# Mutations in a minibinder against a bacterial DUF35 domain-containing protein

The target was a bacterial DUF35 domain-containing protein.

Target sequence: MKSEMMKKLEQVAFERTKPFCYGCYRQAPTGVCLSCGSDDLMRELPGAGVEYGLNWVIEHILREELTPVDLEAEFESSMEGCYADETQIGFIKVNTLWAIQQLDPTAWDMAKQEWVDSEEQEERIMTFDNGSTYYKVEDLESLE

Starting binder: DEERRLERLAAVFRRQRRLGIRAVLVERRDGRAAVYMMKGDEVLVRFRMSEERYRRLVARGLIQ

Structure prediction before any mutation:
């Protein structure tokens, strides 16, 4: 489930970061800066910087550690077993999937979207930005 | 709460500037900005912030 995955990502992000006092430029592991007494703390991710909250850490982890699904390539691969490699049209042989894309690109795009919806329904891929980027669920599950 | 956080951050940036620490834009991407706090050539910390917070700190003369 997407909400369970989001809870996992928040936990991963929390475990990879430390509370940080931006006034003293020091980690504040107790939740209060020992130098100035501030409890207004950011999250520090080593090598990435400091910012409030955990959502930016999640976005950073996804971008830096996972490979987005290439939806077109994966859809094409999924279709390769469904038809003959070539189709005869009169005296001409053409690649079948290429021909479908050329002759009816709208149907191709609709089939691709149906495939994406099915993969998401089956929980094999997941998106966190309203369908702009998808990740494999098995890759998300492997994050620590 | 955004206003309160902005005022606190601005106060820190003003204090750091008086100590010779300057805030320098490094990157603007995807509605976010990254800013180095520098003393001389040494980078002390890399702040990340929203584009709006960045613009408001620039308007106050606190980021170069």
């Amino acid at each position: 489930m997407k909400s369970e995955m989001m809870k996992k990502l928040e936990q991963v992000a929390f475990e990879r970061t430390k509370p940080f006092c931006y006034g003293c430029y020091r980690q504040a592991p107790t939740g209060v800066c020992l130098s100035c007494g501030s409890d207004d703390l950011m999250r520090e991710l080593p090598g990435a910087g400091v910012e409030y909250g955990l959502n930016w850490v999640i976005e950073h982890i996804l971008r830096e550690e996972l490979t987005p699904v290439d939806l077109e390539a994966e859809f094409e691969s999924s279709m390769e077993g469904c038809y003959a490699d070539e189709t005869q049209i009169g005296f001409i042989k053409v690649n079948t999937l290429w021909a479908i894309q050329q002759l009816d690109p709208t149907a191709w795009d609709m089939a691709k979207q149906e495939w994406v919806d099915s993969e998401e329904q089956e929980e094999r891929i997941m998106t966190f930005d309203n369908g702009s980027t998808y990740y494999k669920v098995e890759d998300l599950e492997s994050l620590e | 709460d955004e206003e309160r956080r902005l005022e606190r951050l601005a106060a820190v940036f003003r204090r750091q500037r008086r100590l010779g620490i300057r805030a320098v834009l490094v990157e603007r991407r995807d509605g976010r900005a990254a800013v180095y706090m520098m003393k001389g050539d040494e980078v002390l910390v890399r702040f990340r912030m929203s584009e709006e917070r960045y613009r408001r700190l620039v308007a106050r003369g606190l980021i170069q």

All structures, and all gains, losses and ties in binding, were computed rather than measured.

## I21→F/M49→Q

Binder loop residue I21 grazed target Y25, and M49, in strand 3, grazed target E51. The mutant was predicted to bind more loosely than the starting design. It could not be placed reliably on the target, which such marginal contacts did not explain.

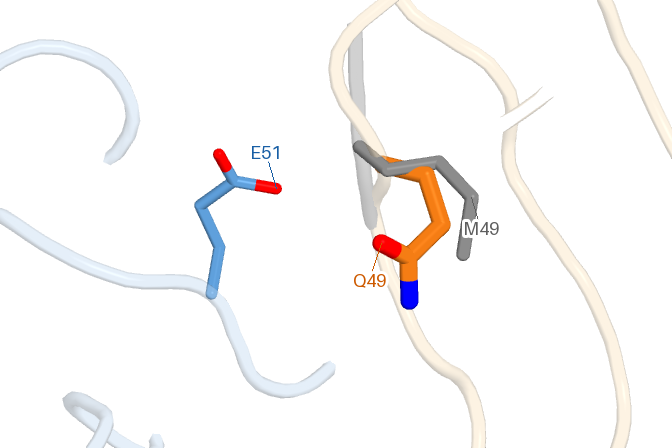
M49→Q near target E51, with the old side chain gray, the new one orange and target residues blue. Only one of the repeated predictions is pictured each time, with dashes for its possible hydrogen bonds; the text follows the consensus of the predictions, so the two can differ.

## R53→V

In binder helix 2, R53 lay against target Y52. The mutation tightened the predicted hold and gave the new working design. Valine made no lasting target contact, but binder R48 gained packing on target G49. The benefit may have been indirect, through how the neighboring strand settled.

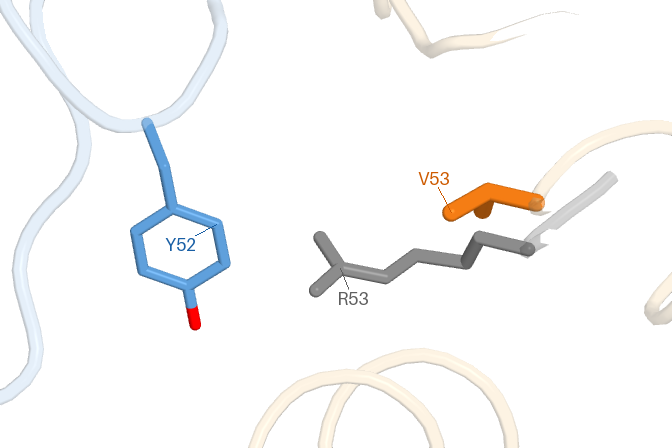
R53→V near target Y52.

## R5→Q

R5, in binder helix 1, also rested on target Y52. This mutant was modelled as a looser binder than the working design, and its placement was uncertain. Shorter, neutral glutamine may have been a poor substitute for arginine against an aromatic ring.

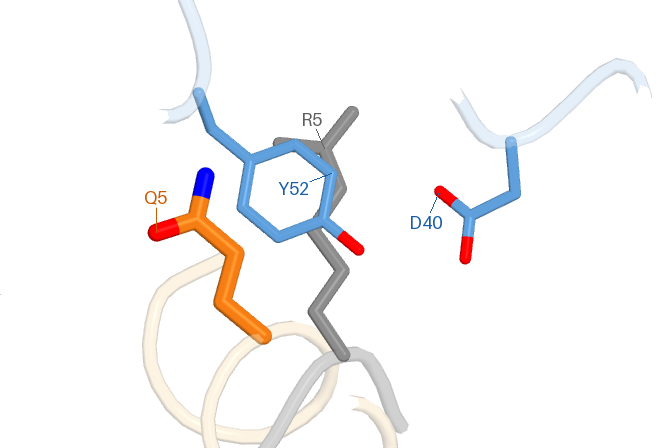
R5→Q near target D40 and Y52, with the mutant laid onto the earlier design's pose.

## Q16→H

Q16, in binder helix 1, packed against target Y25. With histidine there, predicted engagement was enhanced, and the mutation was kept. H16 packed on target G23 and Y25 and hydrogen-bonded to both, using the backbone of G23. A compact ring with polar nitrogens probably suited this mix of aromatic surface and exposed backbone.

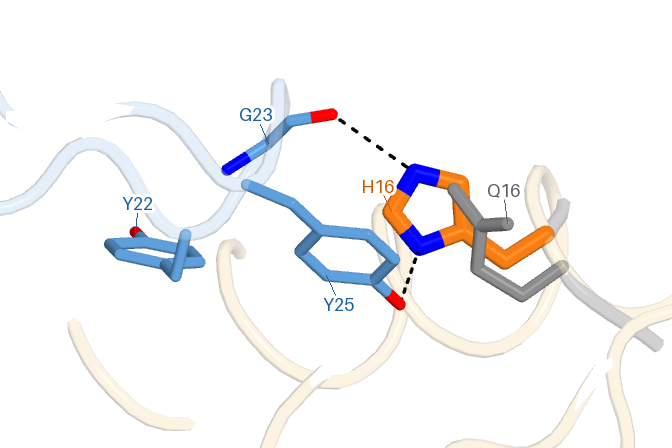
Q16→H with target Y22, G23 and Y25.

## L9→M

L9, in binder helix 1, contacted target Y22. Carrying methionine, the binder was expected to bind like the working design, which was retained. M9 reached target M42 and Y52 as well, while binder M37 and F47 lost contact with target Y25. The extra reach apparently brought no net benefit.

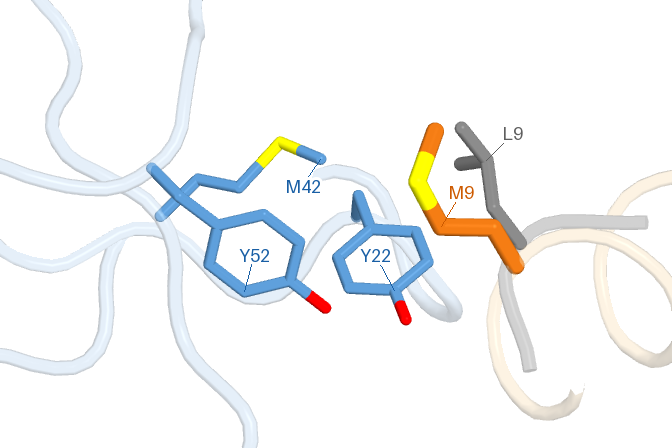
L9→M with target Y22, M42 and Y52.

## R32→Q

From binder strand 2, R32 formed a salt bridge with target E51. The mutant lost a great deal of predicted affinity and was discarded. Neutral Q32 only brushed E51, suggesting that the charge pair was an important anchor.

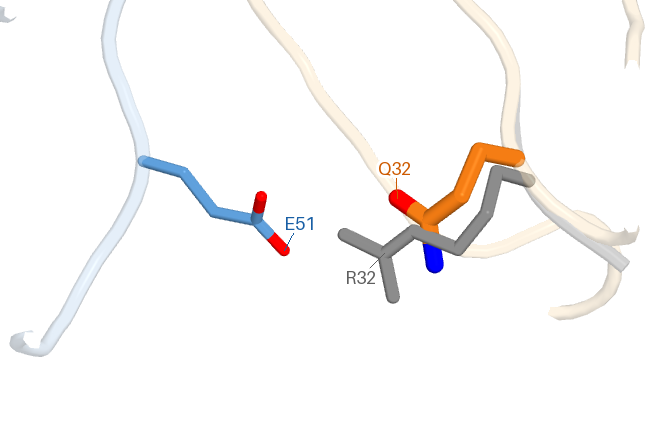
R32→Q beside target E51.

## I21→F/L44→E

Binder I21 skimmed target Y25, and L44, in strand 3, packed against it. Computed binding was looser than for the working design. Both new side chains packed on Y25. A carboxylate may have suited the ring less well than leucine, but phenylalanine could equally have been responsible.

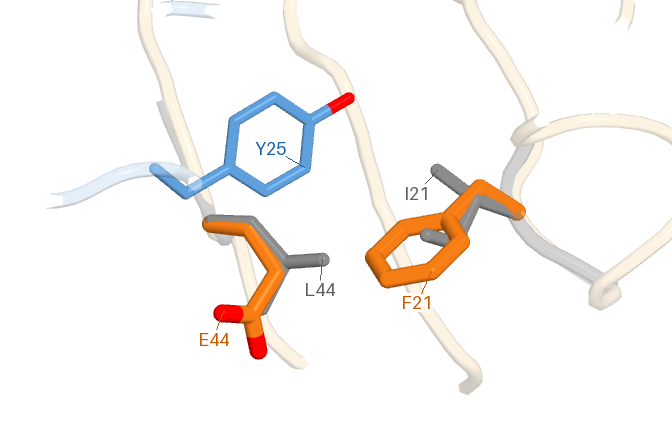
I21→F/L44→E around target Y25.

## R8→K/H16→F

R8, in binder helix 1, packed against target D40 and formed a salt bridge with it, while H16 hydrogen-bonded to target G23 and Y25. The pair left the predicted hold far looser, with no dependable bound structure. Phenylalanine lacks histidine's hydrogen-bonding groups, and lysine has less reach than arginine, so either could have contributed.

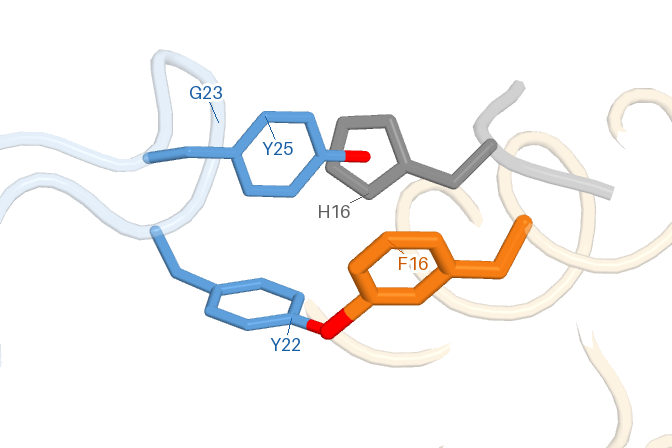
H16→F with target Y22, G23 and Y25.

## V12→F

V12, in binder helix 1, sat against target Y22 and G23. The resulting mutant was modelled as a weaker binder than the working design. F12 added contact with target Y25, but binder R15 and H16 lost their hydrogen bonds to the G23 backbone, and H16 its packing there. The bulky ring probably held the helix away from this loop.

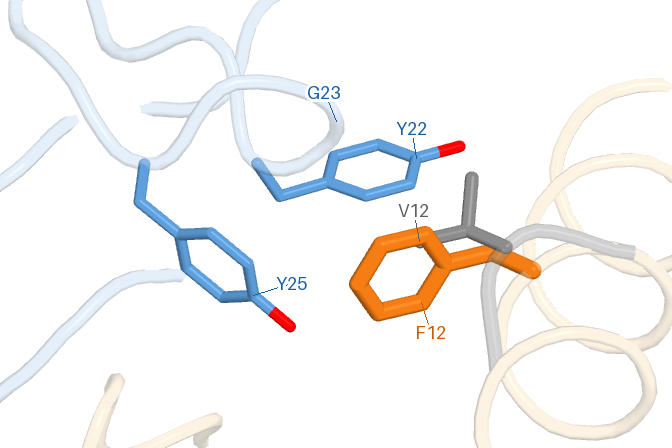
V12→F with target Y22, G23 and Y25.

## H16→R

Binder H16 packed on and hydrogen-bonded to target G23 and Y25. With arginine in its place, predicted engagement was severely impaired. No reliable placement emerged. Although arginine can donate hydrogen bonds, it was probably too long and flexible to reproduce histidine's fit.

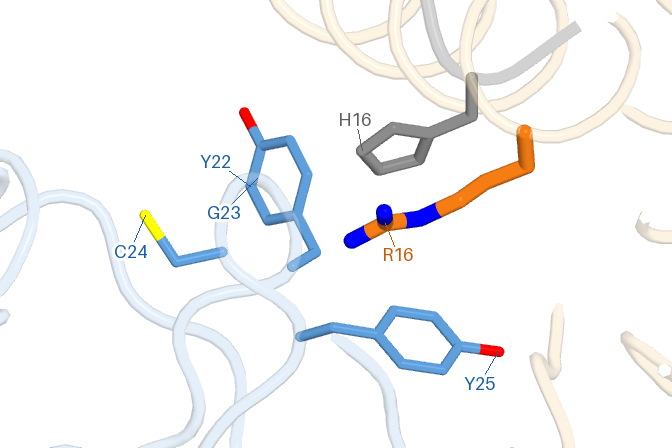
H16→R with target Y22, G23, C24 and Y25.

## R29→E/R46→K

R29, in binder strand 1, had no persistent target contact. R46, in strand 3, packed on target G49, hydrogen-bonded to the target A48 backbone and paired backbone to backbone with target V50. Carrying both mutations, the binder was predicted to bind better and became the working design. E29 formed a salt bridge with target R63, while K46 kept the G49 and V50 contacts but lost the A48 bond. Either the charge reversal or the smaller side chain at 46 may have helped.

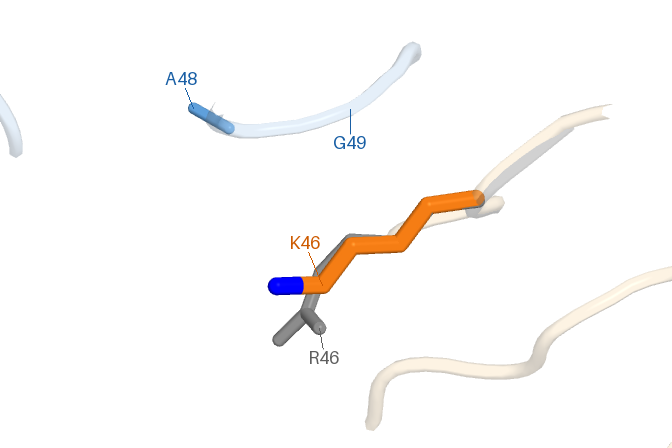
R46→K beside target A48 and G49.

## V53→R

Binder V53 made no regular contact with the target. Restoring arginine lowered predicted affinity, so valine stayed. R53 only grazed target Y52. Binder D30 gained a salt bridge with target R63 and K46 gained packing on target A48, but R48 left target G49. That contact had appeared with valine, again suggesting an indirect effect on strand 3.

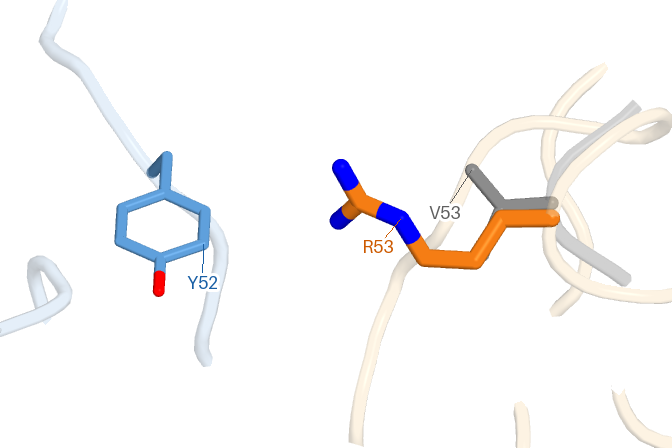
V53→R near target Y52.

## F47→Y

F47, in binder strand 3, nestled among target Y22, Y25, M42 and V50. Computed binding was far looser than for the working design. Y47 hydrogen-bonded to the Y22 backbone but lost contact with V50. Accommodating the hydroxyl probably shifted the ring within a hydrophobic pocket, costing more than the bond returned.

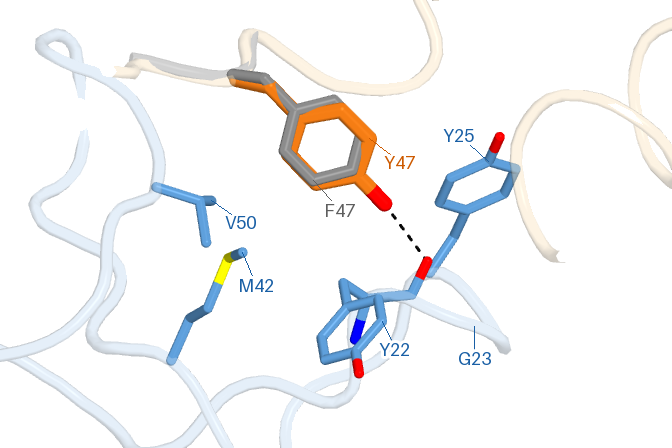
F47→Y among target Y22, G23, Y25, M42 and V50.

## R8→A/E29→M

Binder R8 and E29 formed salt bridges with target D40 and R63, respectively. Replacing both loosened the predicted hold greatly. A8 merely brushed target Y22, and M29 had no stable contact. Losing the charge pairs was the likely cause, although this mutant could not separate their contributions.

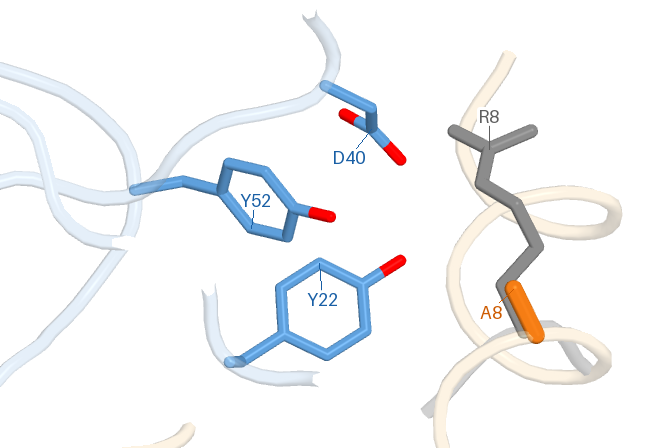
R8→A near target Y22, D40 and Y52.

## R48→V

R48, in binder strand 3, packed on target G49, E51 and W56 and paired with the target V50 backbone. It also formed a salt bridge with E51 and lay near the like-charged target R63. The valine mutant was modelled as a much weaker binder. V48 kept the G49, V50 and W56 contacts but lost E51, and binder R32 switched its salt bridge from E51 to target E59. Leaving E51 without either arginine probably outweighed any relief of repulsion.

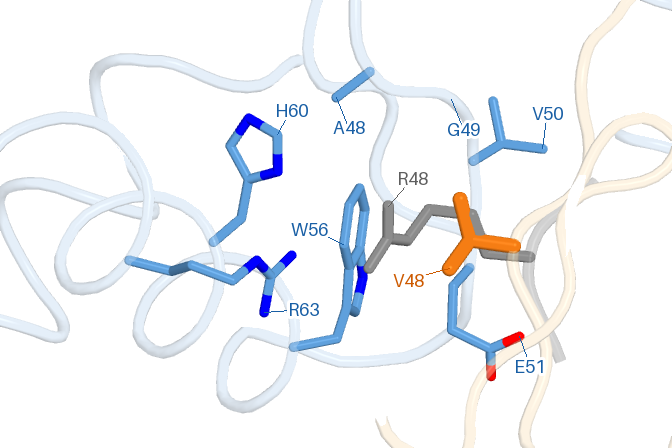
R48→V with target G49, V50, E51, W56 and R63.

## K46→I

Binder K46 packed on target G49 and paired with the target V50 backbone. With isoleucine, predicted engagement was enhanced, and this mutant became the working design. I46 made the same contacts. Binder R48 gained packing and a backbone hydrogen bond at target A48, giving up its G49 packing and E51 salt bridge while still resting on E51. Beta-branched isoleucine favors strand conformations and may have steadied the pairing.

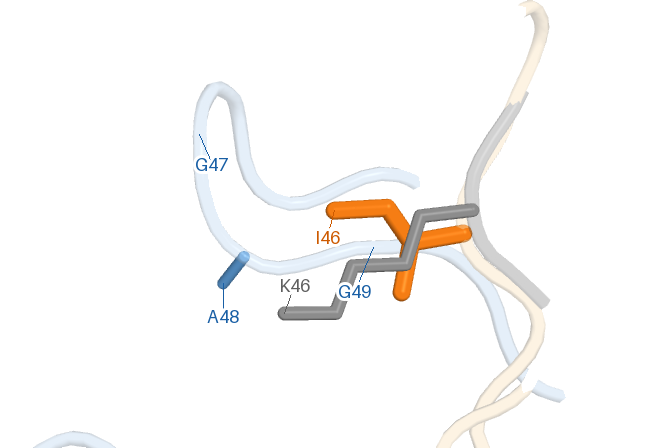
K46→I beside target G47, A48 and G49.

## L9→M with I46 present

Binder L9 still contacted target Y22. Carrying methionine, the binder was expected to bind about as well as the working design, so leucine stayed. M9 again extended to target M42 and Y52, suggesting that more contacts here added little.

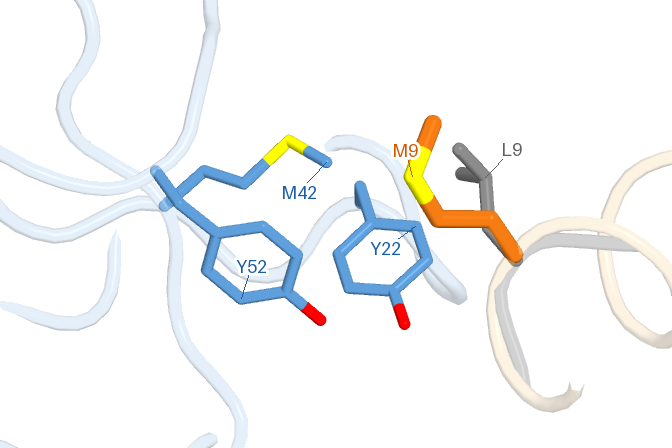
L9→M with target Y22, M42 and Y52.

## L9→M/E29→R

Binder L9 rested on target Y22, while E29 now only grazed target R63. The mutant kept roughly the predicted affinity of the working design and was not adopted. M9 again touched target Y22, M42 and Y52, and R29 sat near the like-charged R63. Because L9→M alone was neutral, the charge at 29 seemed to matter little in this background.

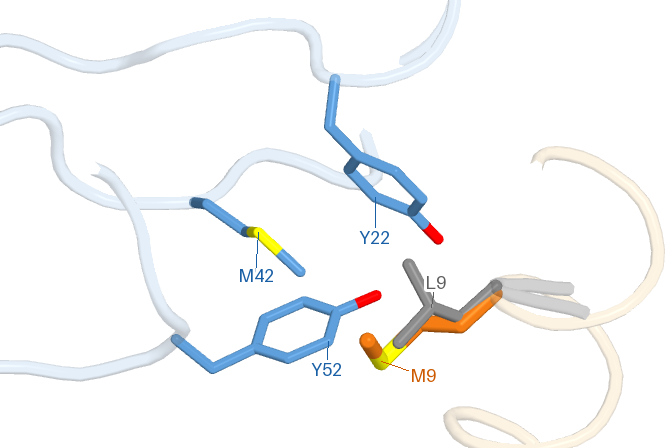
L9→M, from the double mutant, with target Y22, M42 and Y52.

## Final design and target preferences

The best design carried Q16→H/R29→E/R46→I/R53→V. It was predicted to bind far better than the starting design, with a confidently modelled interface.

Final binder: DEERRLERLAAVFRRHRRLGIRAVLVEREDGRAAVYMMKGDEVLVIFRMSEEVYRRLVARGLIQ

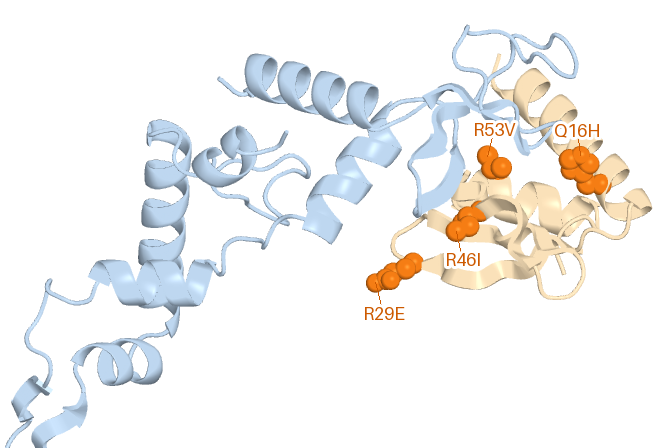
The final complex, with the target pale blue, the binder pale orange and the side chains that differ from the start as orange spheres.

The predictions favored a binder strand paired with the backbone of target V50, with isoleucine at 46 and phenylalanine at 47 filling the pocket of target Y22, Y25, M42 and V50. Binder M37, L44 and V45 added hydrophobic packing around target Y25, although none was tested alone. In helix 1, the predictions favored small valine at 12 and histidine at 16, allowing R15 and H16 to hydrogen-bond to the target G23 backbone.

Arginine was preferred at binder positions 32 and 48, facing target E51, and at 5, against target Y52. R8 opposite target D40 also appeared worth keeping, though it was changed only in double mutants. Position 9 accepted leucine or methionine, 29 ultimately tolerated either charge, and 53 did better with valine than arginine. The predictions argued against a hydroxyl at 47, a bulky ring at 12, arginine at 16 and the loss of either arginine facing target E51.